# Substitutions in a minibinder against a STAS/SEC14 domain-containing protein

The target was a STAS/SEC14 domain-containing protein from Flavobacteriaceae, or possibly one domain of it.

Target sequence: MLVINSEIFRKVEKTYHLPVGDLYFFENIAVMQINEGEHASLKSSQYFLKKIYDFYETKNKPYGYISNRVNKYSVEVLDYQKQTDLLPNLSIYGIVAYSQFDSMNIDIEKQFCKMPVSSFNDLDKAYKYVNNYIVNKSNIIDSLIKK

Starting binder sequence: SLAAQAEKLARLIIKEGRALPNGDREVVYLFELPKKSGETVEVELTVYYRVDDGRLSRARMEAKAPETDEADEMVARARQIVLSALGVSPDVAQ

Predicted starting complex, target first:
Amino acid sequence: MLVINSEIFRKVEKTYHLPVGDLYFFENIAVMQINEGEHASLKSSQYFLKKIYDFYETKNKPYGYISNRVNKYSVEVLDYQKQTDLLPNLSIYGIVAYSQFDSMNIDIEKQFCKMPVSSFNDLDKAYKYVNNYIVNKSNIIDSLIKK
Amino acid sequence: SLAAQAEKLARLIIKEGRALPNGDREVVYLFELPKKSGETVEVELTVYYRVDDGRLSRARMEAKAPETDEADEMVARARQIVLSALGVSPDVAQ
Repeated sequence: MLVINSEIFRKVEKTYHLPVGDLYFFENIAVMQINEGEHASLKSSQYFLKKIYDFYETKNKPYGYISNRVNKYSVEVLDYQKQTDLLPNLSIYGIVAYSQFDSMNIDIEKQFCKMPVSSFNDLDKAYKYVNNYIVNKSNIIDSLIKK
Repeated sequence: SLAAQAEKLARLIIKEGRALPNGDREVVYLFELPKKSGETVEVELTVYYRVDDGRLSRARMEAKAPETDEADEMVARARQIVLSALGVSPDVAQ
């Protein structure tokens, strides 16, 4: 399901329509929809990473990222670690996949991520799970700081 | 471990394939693996597989690599990464 057709769309705070895809910012979550036939890599993501950094990292709080895989595209798998090194407060990946093909590839891709990765077949469920994870993590951090 | 094998790669690209007329699926993996000299070898694995009732029921793998020293070793390393991630015994895959 596209973000614009989902229940979560009413919660979008910022939208970017880029040549490589559509990027949606929520309070605690960035959602990316890469276009058909693109190549997802560090090089192709530099502009997104800057947008994510400026919106979330400046708040110095945990946030999540969801890859909404409505389209088929190729993945530069070793770039995941390089991307996450640039985003120190990024705390969880969600991957929404719409075919059973994706389970094997997601299992490979997970091996190159040093943070929690969760797989879903429904965008609204992915958003709720990731948001709850981030809210819980933020509450734990706030408790430690106040002590 | 798969993570340790991943550290020995120079590159990995996963290209999602299409459904084939016989009901099988196709995925292409492009690996770049360093030789002892530091020069990389490009290995292309094409996996044809079928999922029945949510389980992998068959898999066949084709490899393309240049004819060079260490090529057989590089192909074997690439195959092991994919088979380990699939949870497939080498006896099941071709």

All structures and binding effects described here came from computation, and none was measured.

1. The first mutant combined R11L and A19G. In the starting binder, Arg11 on strand 1 formed a salt bridge with target Glu76, while Ala19 on strand 2 only grazed target Phe101. The pair rendered the binder far less potent in predicted binding, and no reliable bound arrangement emerged. Losing the salt bridge or loosening a strand with glycine could each have contributed. The starting design remained the parent, the best design so far and the basis for the next mutant.

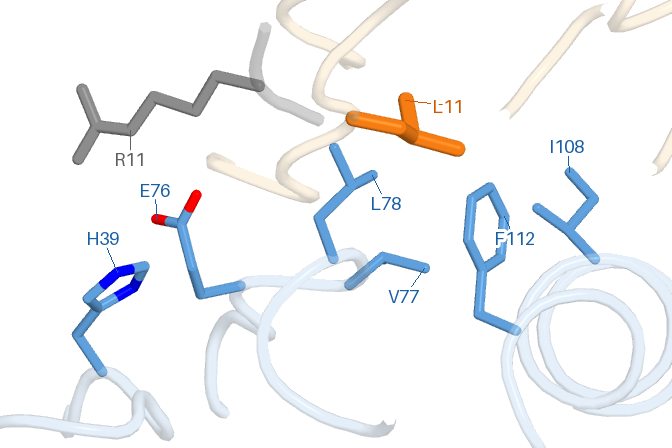
R11L, overlaid on the parent's pose, with the old side chain gray, the new one orange, and target residues including Glu76 and Leu78 blue. Each close-up shows one of several predicted models, with close polar atoms joined by dashes; the description keeps to bonds found in a majority of the models.

2. L12R changed a strand 1 leucine that hydrogen-bonded backbone to backbone with target Val77 and rested against target Val77 and Phe112. For this mutant, predicted binding deteriorated sharply, and the parent was kept. The binder could not be placed with confidence, plausibly because a charged side chain is costly to bury against nonpolar residues.

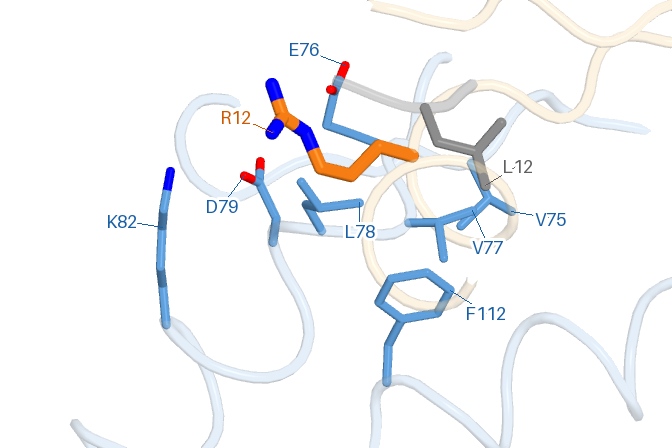
L12R, overlaid on the parent's pose, near target Val77, Leu78, Asp79 and Phe112.

3. A10M lengthened a strand 1 residue that just brushed target Leu78. After this substitution, the binder was expected to hold the target more loosely than the parent did, so it was dropped. The modelled complex was uncertain, and the contacts offered no explanation.

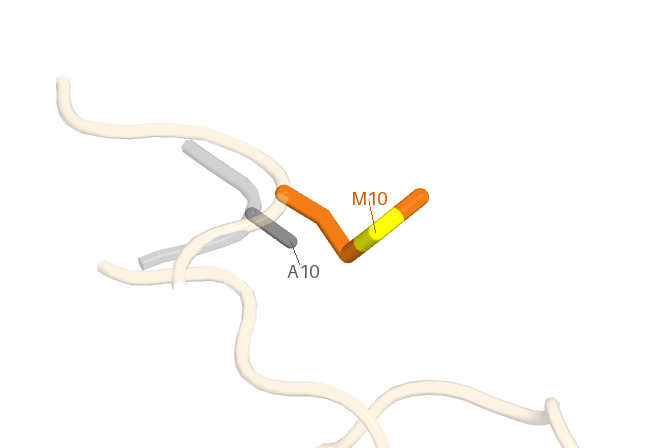
A10M, with no target residue close enough to be drawn.

4. R25V and Y29V came together on strand 3, where Arg25 lay against target Phe101, and Tyr29 hydrogen-bonded to target Asn105 and touched target Ile108. The substitutions were predicted to render the binder less potent at binding, and neither was kept. No dependable pose was found. Valine is short and has no hydroxyl, so it probably could not replace those contacts, although the two effects were not separated.

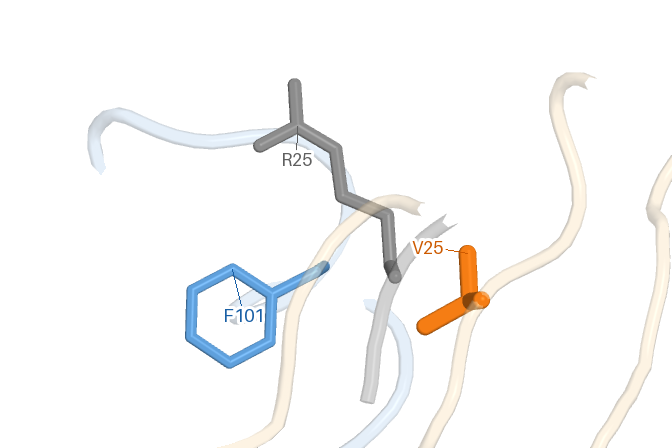
R25V beside target Phe101.

5. A6L enlarged a helix 1 alanine that touched target Phe112. For this mutant, predicted binding improved, and it became the parent. Leu6 reached target Ile108 and Gln111 as well as Phe112. Elsewhere, binder Lys15 gained contact with target Ser74, while binder Leu12, Arg25 and Tyr29 lost their packing against target Phe112, Phe101 and Ile108, respectively. Better coverage of this largely nonpolar helical patch apparently outweighed those losses.

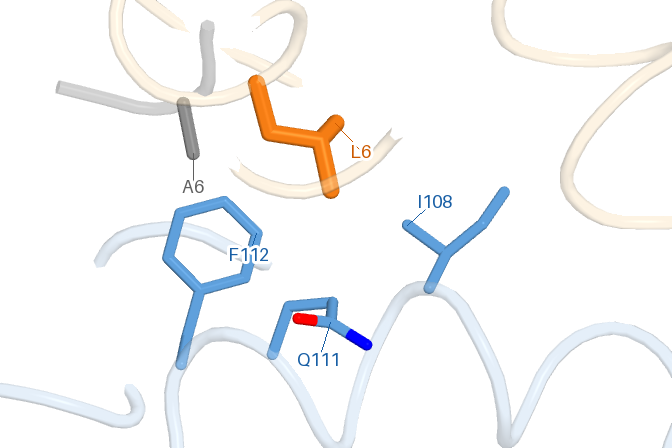
A6L with target Ile108, Gln111 and Phe112.

6. V27R replaced a strand 3 valine that sat against target Phe101. Afterward, the modelled binder held on far more loosely than the parent, which stayed in place. Arg27 touched target Phe101 and Asn105 and formed a salt bridge with target Asp102, but the binder shifted and its Leu6 lost target Ile108. Accommodating the long side chain may have cost more than the salt bridge returned.

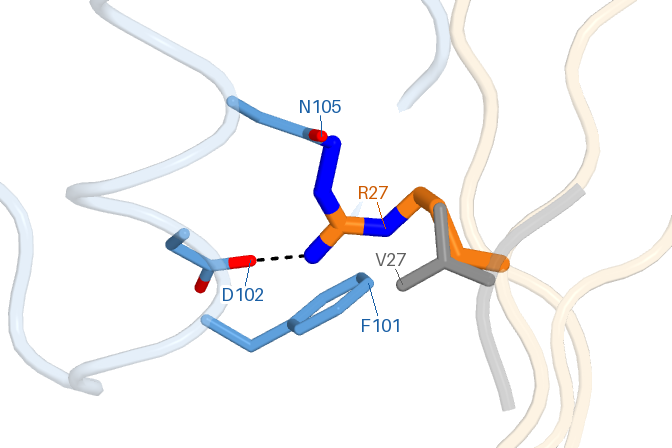
V27R with target Phe101, Asp102 and Asn105.

7. I13T and Y29W were made together. Ile13 on strand 1 contacted target His39 and Glu76, and Tyr29 both touched and hydrogen-bonded to target Asn105. In the prediction, the pair rendered the binder much less potent at binding, and it was set aside. No trustworthy complex emerged. Threonine offers less nonpolar surface, and tryptophan adds bulk while removing the hydroxyl, so either might have been responsible.

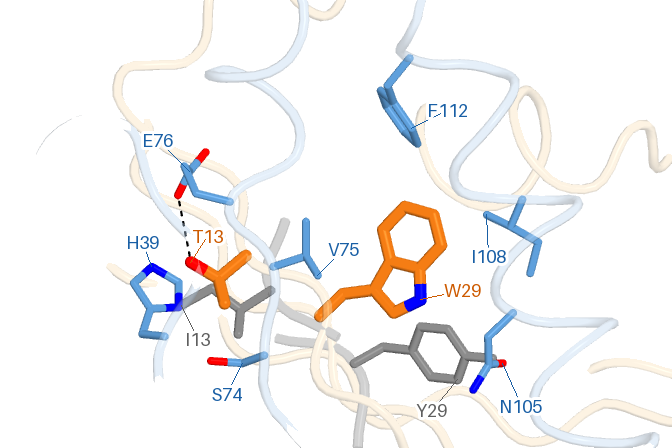
I13T and Y29W, with target residues including His39, Glu76, Asn105 and Ile108.

8. L12K returned to binder Leu12, which in this parent still paired with the backbone of target Val77 and leaned on that residue. For this mutant, computed binding deteriorated greatly, and leucine stayed. The binder had no convincing placement, again suggesting that a charged side chain fitted poorly here.

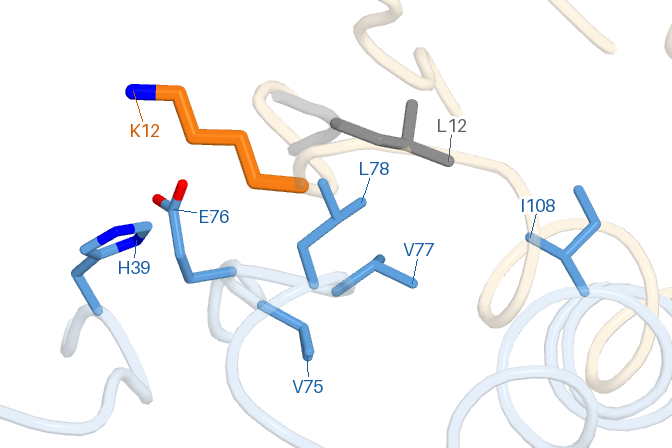
L12K, overlaid on the parent's pose, near target Val75, Glu76, Val77 and Leu78.

9. V27R was next paired with L86Y. Binder Val27 touched target Phe101, and Leu86 on helix 2 touched target Met104. After both substitutions, the binder was predicted to grip more loosely than the parent, and the mutant was discarded. Arg27 contacted target Phe101, hydrogen-bonded to its backbone and formed a salt bridge with target Asp102, but lay near the like charge of target Lys72. Tyr86 touched target Phe101 and Met104. The setback was smaller than with V27R alone, so the tyrosine may have partly compensated.

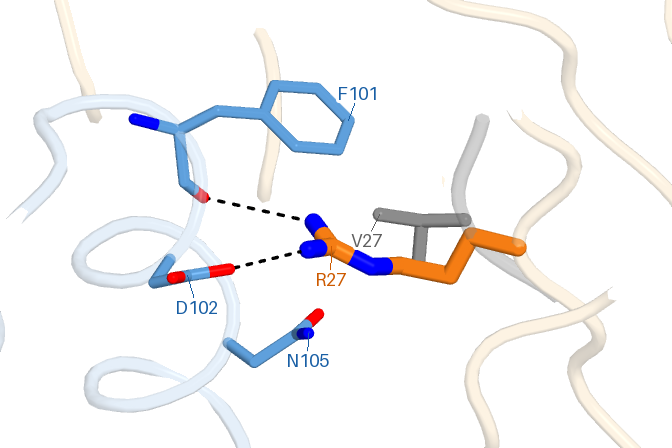
V27R in the double mutant, with target Phe101, Asp102 and Asn105.

10. L6F put an aromatic ring on helix 1, where Leu6 met target Ile108, Gln111 and Phe112. It rendered the binder less potent in modelled binding, so leucine was retained. Phe6 touched the same three residues, so the contacts alone did not explain the loss. Perhaps leucine filled a space that alanine underfilled and a rigid ring fitted awkwardly.

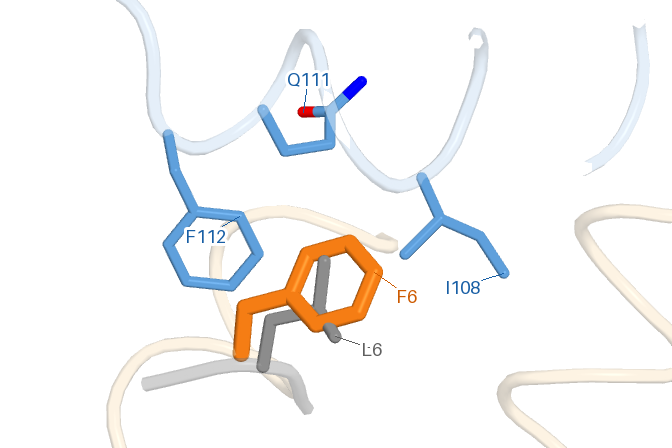
L6F with target Ile108, Gln111 and Phe112.

11. L12I changed only the branching of the binder residue paired with target Val77. For this mutant, predicted binding deteriorated severely, and the parent stood. No reliable pose emerged. Charge therefore could not account for every loss at position 12. Arginine, lysine and isoleucine together suggested a need for leucine's particular shape, whether against the target or within the binder's own fold.

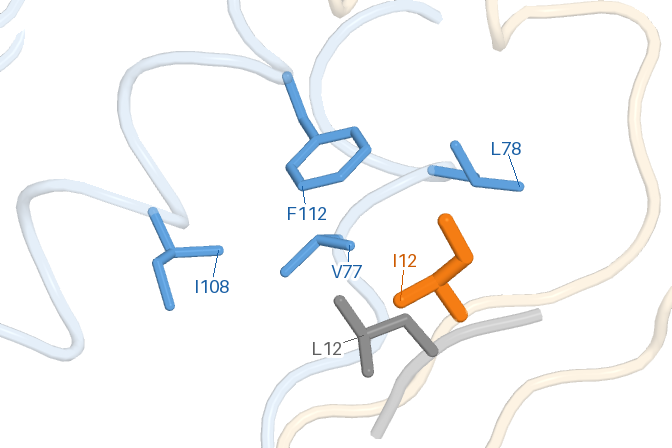
L12I with target Val77, Leu78, Ile108 and Phe112.

12. A3N altered a helix 1 alanine in marginal contact with target Gln111. After the substitution, the binder's computed hold was looser than the parent's, and alanine was kept. Asn3 still only skimmed that glutamine, so the contacts gave no reason. Asparagine's weaker tendency to form helices was one possibility.

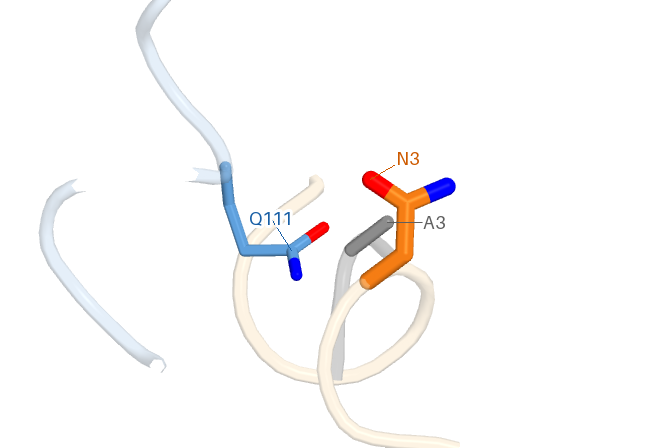
A3N beside target Gln111.

13. I13V and E16P altered strand 1 and the loop after it. Binder Ile13 touched target His39 and Glu76, while Glu16 lay against target Lys72, close to the like charge of target Asp102. The pair rendered the binder more potent in predicted binding, and this mutant became the parent. Val13 kept only the His39 contact, and Pro16 lay along target Lys72, Tyr73 and Ser74. Binder Tyr29 regained target Ile108 as Leu6 lost it, and binder Lys15 left target Ser74. Proline may have relieved repulsion and stiffened the loop, but neither substitution was tested alone.

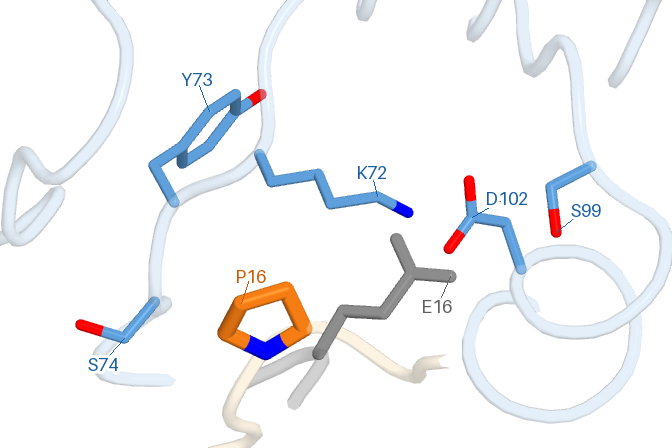
E16P with target Lys72, Tyr73, Ser74, Ser99 and Asp102.

14. G17I was combined with L86Y. The binder's loop residue Gly17 made a backbone hydrogen bond to target Lys72, and Leu86 rested on target Met104. For this mutant, modelled binding improved, and both substitutions were carried forward. Ile17 preserved the hydrogen bond and added packing against target Phe101 and Asp102, while Tyr86 stayed on Met104. The added packing was a plausible cause, though the tyrosine could also have helped, as mutant 9 suggested.

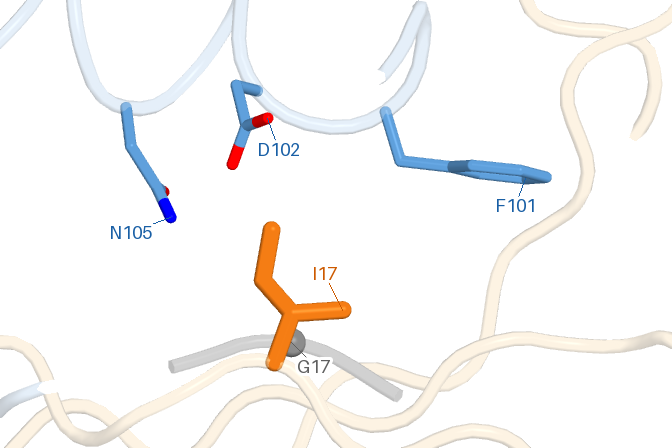
G17I with target Phe101, Asp102 and Asn105.

15. P16Y and V51Y introduced two tyrosines. Binder Pro16 contacted target Lys72, Tyr73 and Ser74, and Val51 on strand 4 contacted target Gln100 and Phe101. After these substitutions, the binder was expected to hold on far more loosely than the parent, and both were rejected. Tyr16 found no stable contact, and Tyr51 touched target Met104 instead. Binder Tyr86 gained hydrogen bonds to target Asn105 and the Met104 backbone, but binder Ile17 lost its bond to target Lys72, and binder Tyr49 lost both its hydrogen bond and its packing with target Phe101. One or both rings probably disrupted the fit of their neighbours.

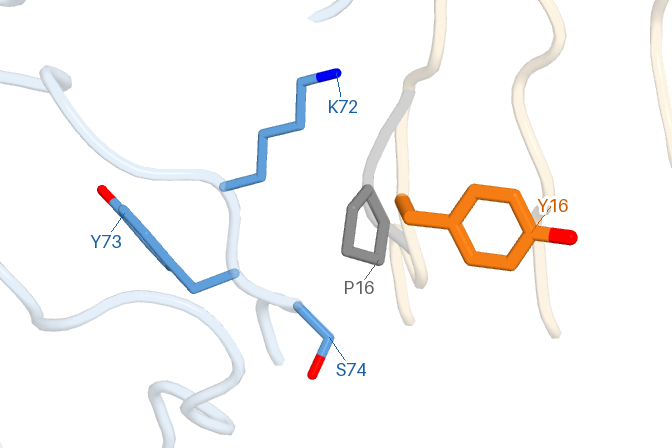
P16Y with target Lys72, Tyr73 and Ser74.

The best design overall was mutant 14, carrying A6L, I13V, E16P, G17I and L86Y. Its predicted binding was far better than the starting design's, and its interface was modelled with confidence.

Final binder sequence: SLAAQLEKLARLVIKPIRALPNGDREVVYLFELPKKSGETVEVELTVYYRVDDGRLSRARMEAKAPETDEADEMVARARQIVLSAYGVSPDVAQ

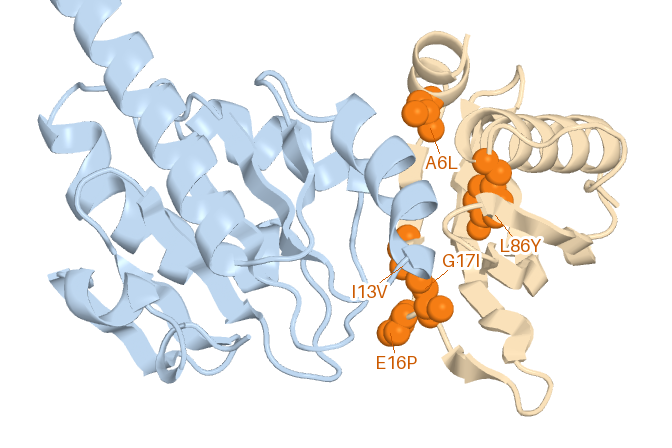
The final complex, with the target pale blue, the binder pale orange, and side chains that differ from the start as orange spheres.

Taken together, the predictions favored a binder whose first strand paired through the backbones of Leu12 and Ile14 with target Val77 and Val75, flanked by a salt bridge from binder Arg11 to target Glu76. Leucine was the best residue tried at binder position 12, and also at position 6, facing target Gln111 and Phe112. The preferred binder loop had Pro16 along target Lys72 to Ser74 and Ile17 against target Phe101 and Asp102, although each arrived with a second substitution. Around target Gln100 to Asn105, the favored binder had compact valines at 27 and 51, hydrogen-bonding tyrosines at 29 and 49, and Tyr86 against target Met104.

The predictions disfavored replacing binder Leu12, even conservatively, and placing arginine at 27, phenylalanine at 6, methionine at 10 or asparagine at 3. Double mutants that removed Arg11 or Tyr29, or put tyrosines at 16 and 51, also lost ground. Moderate additions of nonpolar packing accompanied the predicted gains, whereas new salt bridges and hydrogen bonds did not rescue mutants that disturbed the existing fit.